# Pairing with an Exposed Strand: Nanobody Edits Against a Longispora fulva Protein

How does a binder hold a target surface that is itself the edge of a sheet? The target here is a putative secreted protein from Longispora fulva, possibly one domain of it. Its strand T8 to V12 offers backbone groups that need hydrogen-bonding partners, while its side chains alternate between greasy (V9, V11) and acidic (E10). Nonpolar F83 and I85 lie nearby, as do the charged residues R38 and E40. A binder must satisfy the backbone, cover the nonpolar patches and answer the charges, all at once.

Target sequence: MAVSPEQTVEVVLPERGGTGYRWELEPLPAGVKLVSDRVEPGALPGAPGHRVFTLCASLTADSHVRARLRRSWEPVELTADRFSIRLVR

The binder is a nanobody, numbered sequentially along the chain shown.

Starting design: QVQLQESGGGLVQAGGSLRLSCAGSGRTFAIEEWAWFRQAPGKEREFVSSITTRVTVRVYRDSVKGRFTIARDNAANAVYLQMNSLKPEDTAVYYCAARLYGETDYYWGQGTQVTVSS

Computed backbone of the complex, before any changes:
């Protein structure tokens, strides 16, 4: 049985609490699964926190992981920021 | 051009810890990603961990997740690998690597030996 090496990927994106803006993952490519989605508070009062996506990847080809920063009640056209990274096998 | 120099390797008993350092010089402002690779005798070089320089993305080979931690210091043009709970199978030459924005290939250090005795 041939198994590609597995990798753990932590994506750390800045996110301020209380604004309603949250990072959302776009649909993940084949071989990439979300393991956890958590928020870490800022190191100092008033400092922005981070959203941390932990992914498990077992890639057969190069893939992109994408995320967008938006408020869930607003149209997608009001996305405030985007993130993309290429995972390379 | 970027030049990379590893340090911090050595001999340690199983269960022990080591901290590897890699200092960059040259066009270090252009580094997008730092990585650690390792090569044991008779085996191919394998990926261990990586970290990006702007938005933080950390990647770990599954066999080291939870035991190894990668960290960067952008001001010092350096990357580190904290290795805890070391096992004999971690014995290898560890290589620092860096990839610049706009490029696909890594620049490589000379390597530092890590030996874990049982």
């Amino acid at each position: 049985m041939a198994v590609s090496p597995e990798q753990t990927v932590e994506v750390v994106l800045p996110e301020r609490g209380g604004t309603g803006y949250r990072w959302e993952l776009e649909p993940l490519p084949a071989g990439v699964k979300l393991v956890s989605d958590r928020v870490e508070p800022g190191a100092l009062p008033g400092a922005p926190g981070h959203r941390v996506f932990t992914l498990c990847a077992s890639l057969t080809a190069d893939s992109h992981v994408r995320a967008r920063l938006r408020r869930s009640w607003e149209p997608v056209e009001l996305t405030a920021d985007r993130f993309s990274i290429r995972l390379v096998r | 051009q970027v030049q990379l120099q590893e340090s911090g390797g050595g001999l340690v008993q199983a269960g022990g810890s080591l901290r590897l350092s890699c200092a960059g010089s040259g066009r270090t402002f252009a580094i997008e990603e730092w990585a650690w690779f390792r090569q044991a005798p008779g085996k191919e070089r394998e990926f261990v961990s990586s970290i990006t320089t702007r938005v933080t993305v950390r990647v770990y080979r599954d066999s080291v997740k939870g035991r190894f931690t990668i960290a960067r210091d952008n001001a010092a043009n350096a990357v580190y690998l904290q290795m805890n709970s070391l096992k004999p199978e971690d014995t290898a030459v560890y290589y620092c690597a860096a990839r610049l924005y706009g490029e696909t290939d890594y620049y490589w250090g000379q390597g530092t030996q890590v030996t874990v005795s049982s």

The starting nanobody lays its second binding loop, CDR2, and the framework just after it along this strand. The backbones of binder T56, R58 and Y60 hydrogen-bond to the backbones of target V12, E10 and T8, and binder D62 does the same with E6. Between these rungs, binder V55 packs on F83, V57 on V11, F83 and I85, and V59 on Q7 and V9. Binder R58 and K65 both form salt bridges with E10.

All structures and outcomes below are computer predictions; nobody has measured binding for any of these designs.

## Trial 1: T53I and T56I

Both edits swap a CDR2 threonine for the larger, fully nonpolar isoleucine. Together they are predicted to destabilize the complex, so the starting design remains the current lead.

Residue 53 has no steady target contact before or after. Residue 56 keeps its backbone hydrogen bond to V12 and its packing there. The visible loss is elsewhere: binder K65 gives up its salt bridge with E10. Losing that pairing of opposite charges may contribute, but the contacts do not show which edit is responsible.

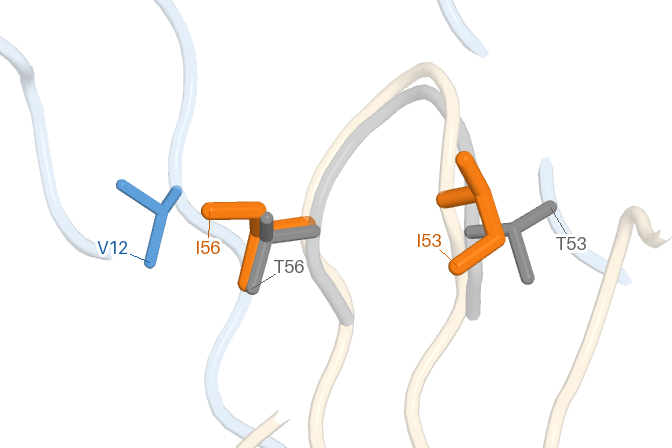
Close-up of T53I and T56I beside target V12, with the old side chains gray, the new ones orange and the target blue. In every panel, a dashed line is a polar contact in that particular model; the text follows the consensus of the predictions, so the two can differ.

## Trial 2: V55Y and T56I

This trial pairs T56I with a change from valine to tyrosine at position 55. The pair is predicted to stabilize the complex and becomes the current lead.

V55 packs only on F83. Y55 packs on L13, P14, W23 and F83, and hydrogen-bonds to D81. I56 keeps the backbone bond to V12, though its side chain no longer packs there. Nearby, binder R54 gains a salt bridge with D81 and a side-chain hydrogen bond to the backbone of R82, while T52 packs on I85. Tyrosine is both aromatic and polar, which plausibly suits this mixed surface, but the two edits arrive together and share the result.

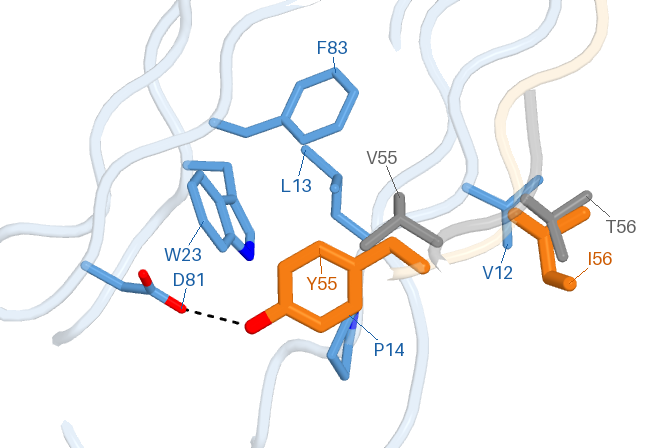
Close-up of V55Y and T56I, with target residues V12, L13, P14, W23, D81 and F83.

## Trial 3: Y55V and Y101F

Here position 55 returns to valine, and Y101 in the third binding loop, CDR3, loses its hydroxyl. The double edit is predicted to destabilize the complex strongly, and the current lead stands.

V55 keeps F83 but loses L13, P14, W23 and the hydrogen bond to D81. The salt bridge from R54 to D81 disappears too, as do the packing of T52 on I85 and of F47 on Q7. I56 regains its packing on V12. Valine is smaller and has no hydroxyl, so it probably cannot replace what the tyrosine does here. Residue 101 has no steady target contact in either form, so its share is unclear.

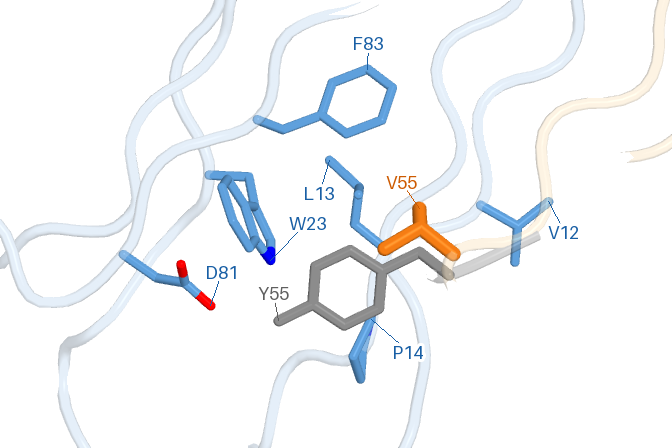
Close-up of Y55V, with target residues V12, L13, P14, W23, D81 and F83.

## Trial 4: R54E and Y55V

Valine at 55 is now combined with a charge reversal at position 54. The combination is predicted to destabilize the complex, and it is not carried forward.

In the current lead, R54 forms a salt bridge with D81 and hydrogen-bonds to the backbone of R82. E54 makes no steady contact. V55 packs on L13 and F83 only, and several neighbors also lose contacts. A likely factor is charge: glutamate is negative, like D81, and cannot take over the arginine's salt bridge.

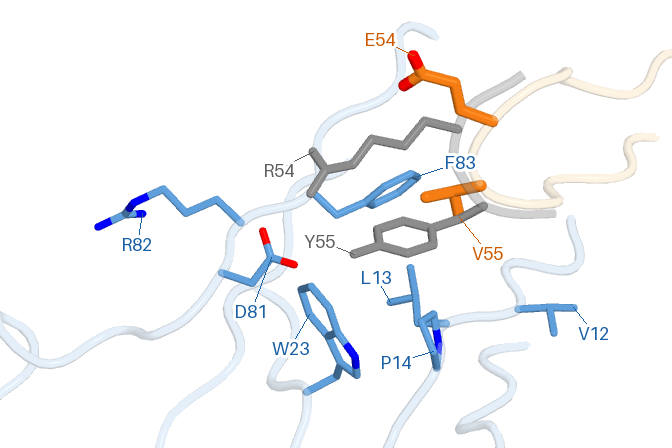
Close-up of R54E and Y55V, with target residues V12, L13, P14, W23, D81, R82 and F83.

## Trial 5: R54P and V57I

Position 54 changes from arginine to proline, and V57 grows by one carbon to isoleucine. This pair is predicted to stabilize the complex, and it becomes the current lead.

The gain comes despite real losses. P54 makes no steady contact, so the bonds to D81 and R82 go, and Y55 now packs on F83 without P14 or W23. I57 packs on M1 and I85, where V57 had touched V11, F83 and I85. Meanwhile I56 packs on V12 again, and R58 adds a salt bridge with E40, although it also sits near the like-charged R38. That extra pairing of opposite charges may help offset the losses; the contacts do not divide the credit between the edits.

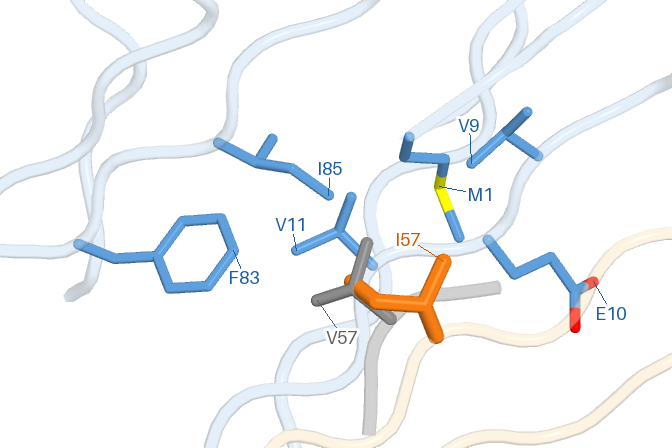
Close-up of V57I, with target residues M1, V9, E10, V11, F83 and I85.

## Trial 6: I56R and V59I

A long, charged arginine replaces I56, and V59 becomes isoleucine. The pair is predicted to destabilize the complex strongly, so the current lead is unchanged.

R56 keeps the backbone hydrogen bond to V12 but loses the side-chain packing there. I59 still packs on Q7 but trades V9 for M1, and Y60 gains packing on E10. Putting a charge where a nonpolar side chain meets a valine is a plausible cost, though the change at 59 may matter as much.

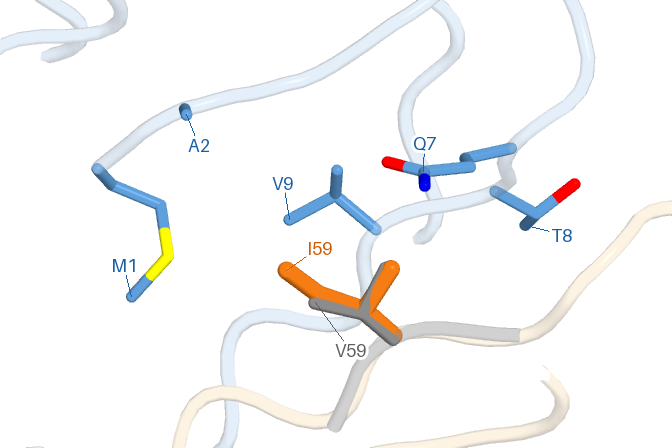
Close-up of V59I, with target residues M1, A2, Q7, T8 and V9.

## Trial 7: Y55W and V59D

Tyrosine 55 becomes the bulkier tryptophan, while V59 becomes aspartate. Together they are predicted to destabilize the complex by a wide margin, and the current lead holds.

In that lead, Y55 packs on F83, and V59 on Q7 and V9. The variant's placement is too uncertain for its new contacts to be read. One reasonable inference is that a negative charge is a poor substitute for a nonpolar side chain beside V9.

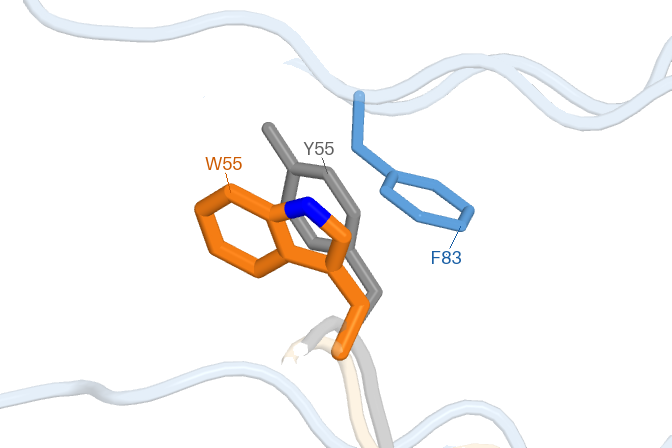
Close-up of Y55W near target F83, with the variant laid onto the earlier design's pose.

## Trial 8: Y55V and I57V

Both positions take valine, which trims each side chain. The result is predicted to be strongly destabilizing for the complex, and the edits are dropped.

V55 keeps the packing on F83. V57 packs on V11 and I85, giving up M1. Farther along, R58 loses its salt bridge with E40, and K65 loses its packing on E10. The lost charge pairing may be part of the cost.

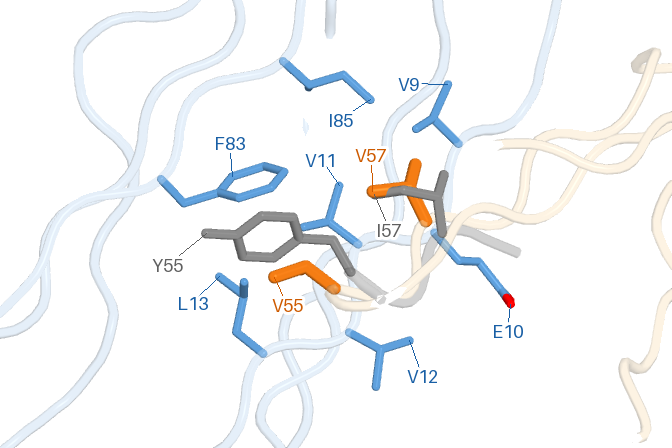
Close-up of Y55V and I57V, with target residues V9, E10, V11, V12, L13, F83 and I85.

## Trial 9: Y55N and I57Q

Two polar amides replace an aromatic and an aliphatic side chain. The pair is predicted to destabilize the complex strongly, leaving the current lead in place.

The lead's Y55 packs on F83, and its I57 on M1 and I85. No reliable arrangement emerges for the variant, so its contacts cannot be compared. Amides are probably poorly suited to these largely nonpolar surroundings.

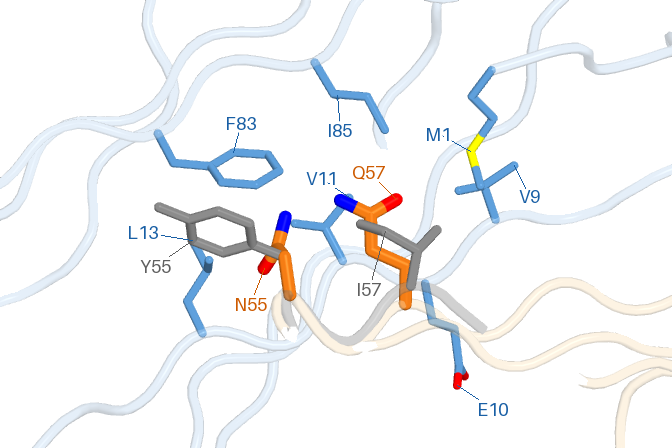
Close-up of Y55N and I57Q, with target residues M1, V9, E10, V11, L13, F83 and I85, and the variant laid onto the earlier design's pose.

## Trial 10: Y55V and R58N

Valine at 55 now accompanies the loss of the arginine at 58. The complex is predicted to be strongly destabilized, and the current lead remains.

R58 does much in the lead: its backbone bonds to E10, and its side chain packs on E10 and forms salt bridges with both E10 and E40. The variant's pose is not dependable enough to show what N58 does. Asparagine is uncharged, however, so it cannot form those salt bridges, a likely part of the loss.

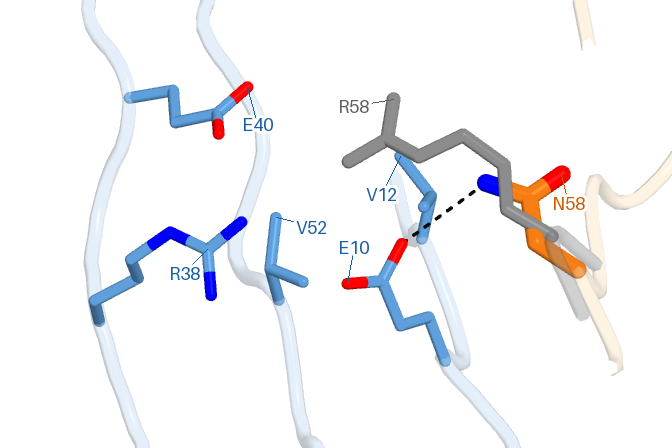
Close-up of R58N, with target residues E10, V12, R38, E40 and V52.

## Trial 11: Y55F and I56Y

Y55 loses its hydroxyl, and I56 becomes tyrosine. This pair is predicted to destabilize the complex, and the current lead is kept.

F55 still packs on F83. Y56 keeps both the backbone bond and the packing on V12, and Y60 even gains packing on E10. The listed contacts therefore do not explain the decline.

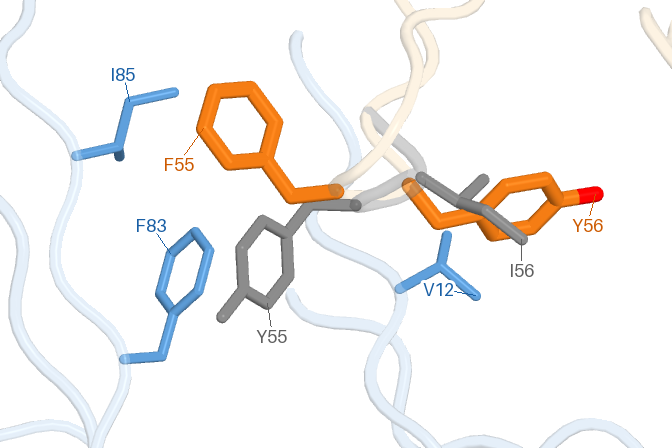
Close-up of Y55F and I56Y, with target residues V12, F83 and I85.

## Trial 12: W34M and Y55V

W34, in the first binding loop, CDR1, becomes methionine, and position 55 takes valine again. The pair is predicted to stabilize the complex and is carried forward as the current lead.

Neither W34 nor M34 makes a steady target contact, and residue 55 packs on F83 in both versions. The contacts give no reason for the gain. They do show that valine now gives up little at 55, since the tyrosine had already lost its wider set of contacts.

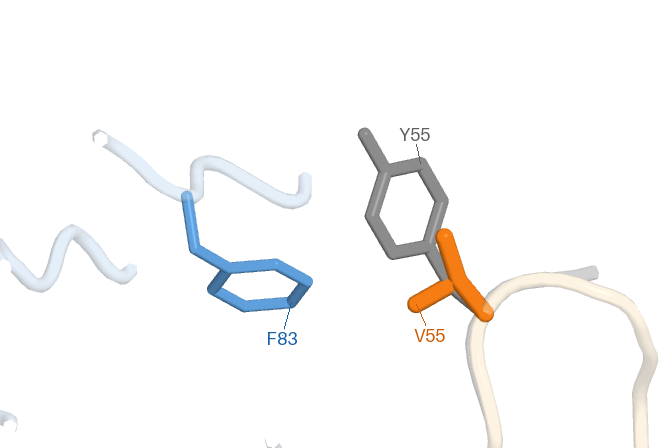
Close-up of Y55V beside target F83.

## Trial 13: I57L and V59W

I57 becomes leucine, an isomer with a different shape, and V59 becomes the far larger tryptophan. Together they are predicted to destabilize the complex strongly, and the current lead stays.

The lead packs I57 on M1 and I85, and V59 on Q7 and V9. The variant has no trustworthy pose, so the fate of those contacts is unknown. Tryptophan's bulk may be hard to accommodate at 59.

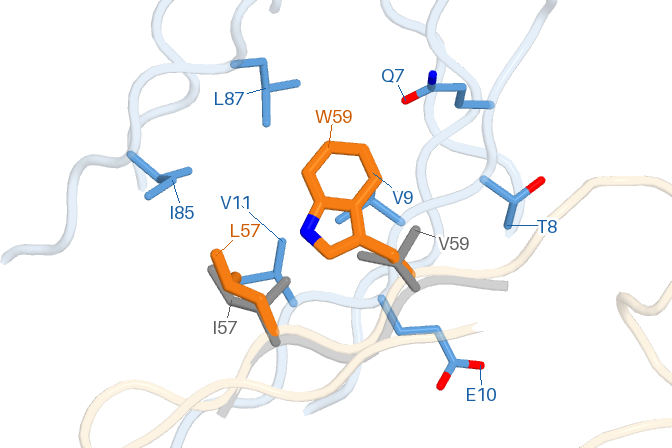
Close-up of I57L and V59W, with target residues Q7, T8, V9, E10, V11, I85 and L87.

## Trial 14: I56L and V59A

Leucine replaces I56, and V59 shrinks to alanine. The predicted effect is a strong destabilization of the complex, so neither edit is retained.

L56 keeps the backbone bond and the packing on V12. A59 makes only slight contact with M1, T8 and V9, in place of firm packing on Q7 and V9. Alanine is probably too small to fill the valine's role, although I56L cannot be cleared of blame.

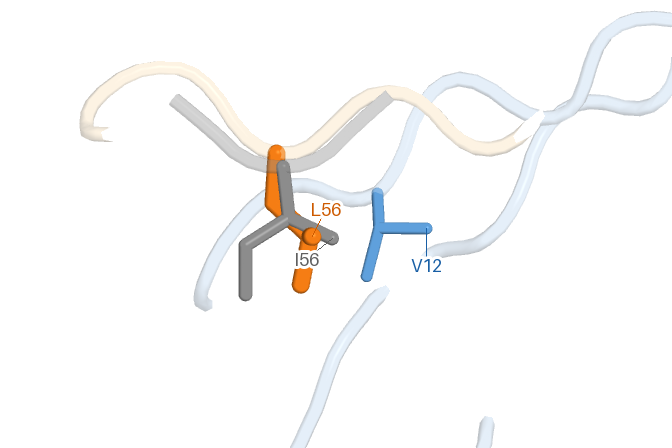
Close-up of I56L beside target V12.

## Trial 15: I57M and V59L

Two nonpolar residues give way to other nonpolar residues. Even so, the complex is predicted to be strongly destabilized, and the current lead is unchanged.

M57 still packs on M1 and I85. L59 keeps V9 but loses Q7, while Y60 gains packing on E10. Leucine's extra size may fit less well at 59, but these modest contact changes do not fully explain so large an effect.

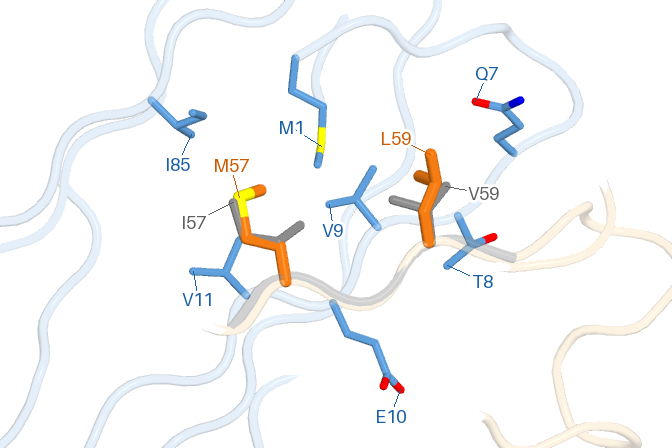
Close-up of I57M and V59L, with target residues M1, Q7, T8, V9, E10, V11 and I85.

## Trial 16: I57L and R58K

Leucine at 57 is paired with lysine at 58, which preserves the positive charge. The pair is predicted to destabilize the complex strongly, and the current lead persists.

The lead's R58 pairs with E10 and E40, while I57 packs on M1 and I85. Without a confident placement for the variant, nobody can say which of these contacts survive. Since lysine is also positive, loss of charge is not the explanation.

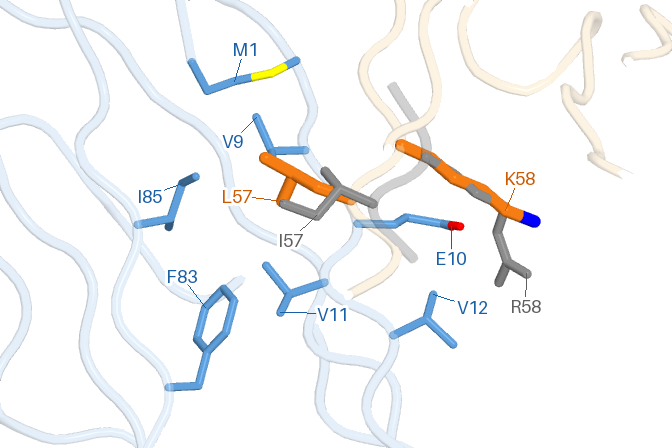
Close-up of I57L and R58K, with target residues M1, V9, E10, V11, V12, F83 and I85.

## Trial 17: I57D and V59S

Aspartate replaces I57, and the small, polar serine replaces V59. The complex is predicted to be strongly destabilized, and the current lead is retained.

Both original side chains pack on the target, I57 on M1 and I85, V59 on Q7 and V9. The model does not settle on a pose for the replacements. A charge at 57 and a polar group at 59 probably serve these nonpolar contacts badly.

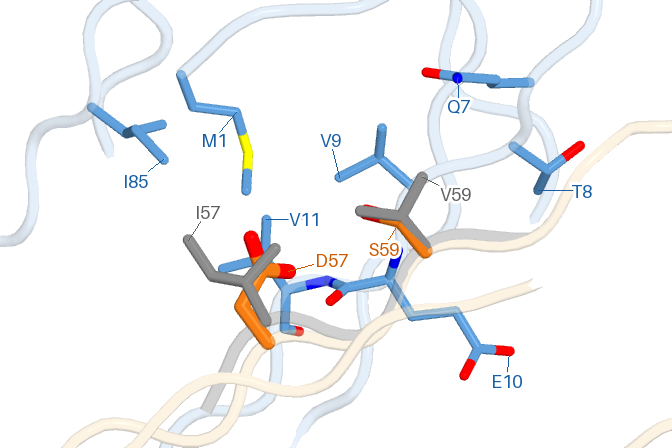
Close-up of I57D and V59S, with target residues M1, Q7, T8, V9, E10, V11 and I85, and the variant laid onto the earlier design's pose.

## The best design and what this target wants

The overall best is the lead from Trial 12. It differs from the start by W34M, R54P, T56I and V57I, with valine back at 55, and its complex is predicted to be far more stable than the starting one.

Final design: QVQLQESGGGLVQAGGSLRLSCAGSGRTFAIEEMAWFRQAPGKEREFVSSITTPVIIRVYRDSVKGRFTIARDNAANAVYLQMNSLKPEDTAVYYCAARLYGETDYYWGQGTQVTVSS

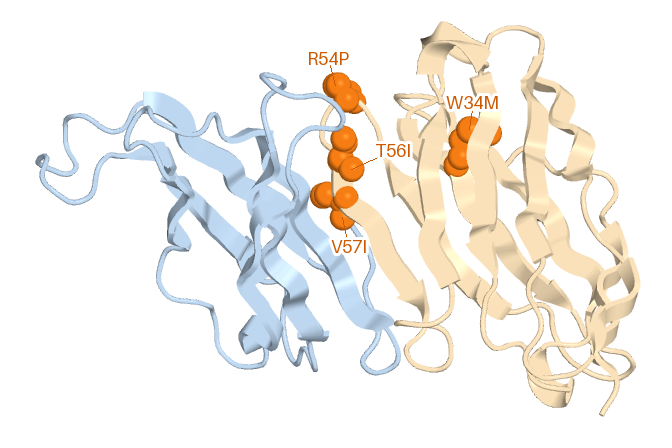
The whole final complex, with the target pale blue, the binder pale orange and the side chains that differ from the start shown as orange spheres.

The predictions favor a binder that runs its backbone along the target's strand, with 56, 58, 60 and 62 bonded to V12, E10, T8 and E6. That ladder is not sufficient alone: several variants keep the bond at 56 and still fare worse.

Between the rungs, side chains need to match their surroundings. Position 59 appears to want valine, against Q7 and V9: isoleucine, leucine, alanine, serine, tryptophan and aspartate all accompany large predicted losses, though always with a second edit. Isoleucine is the best-supported choice at 57, against M1 and I85; polar, charged and other nonpolar replacements all appear in losing pairs. At 56, isoleucine beside V12 features in the best design, while arginine, leucine and tyrosine occur only in weaker combinations.

Position 58 favors arginine, which answers E10 and E40; asparagine and lysine both coincide with large losses. K65 adds another positive partner for E10, and D62 supports the far end through T8 and E6. Position 55 depends on context: tyrosine helps while it reaches D81 and W23, but valine on F83 serves the final design. At 54, proline belongs to the best design despite making no steady contact, whereas glutamate near D81 looks unwise.

The safest course is to keep the strand pairing, put compact nonpolar side chains at 56, 57 and 59, keep arginine at 58, and avoid acids or polar groups in the nonpolar positions. Because every trial changes two residues, testing single edits would be the best way to sharpen these lessons.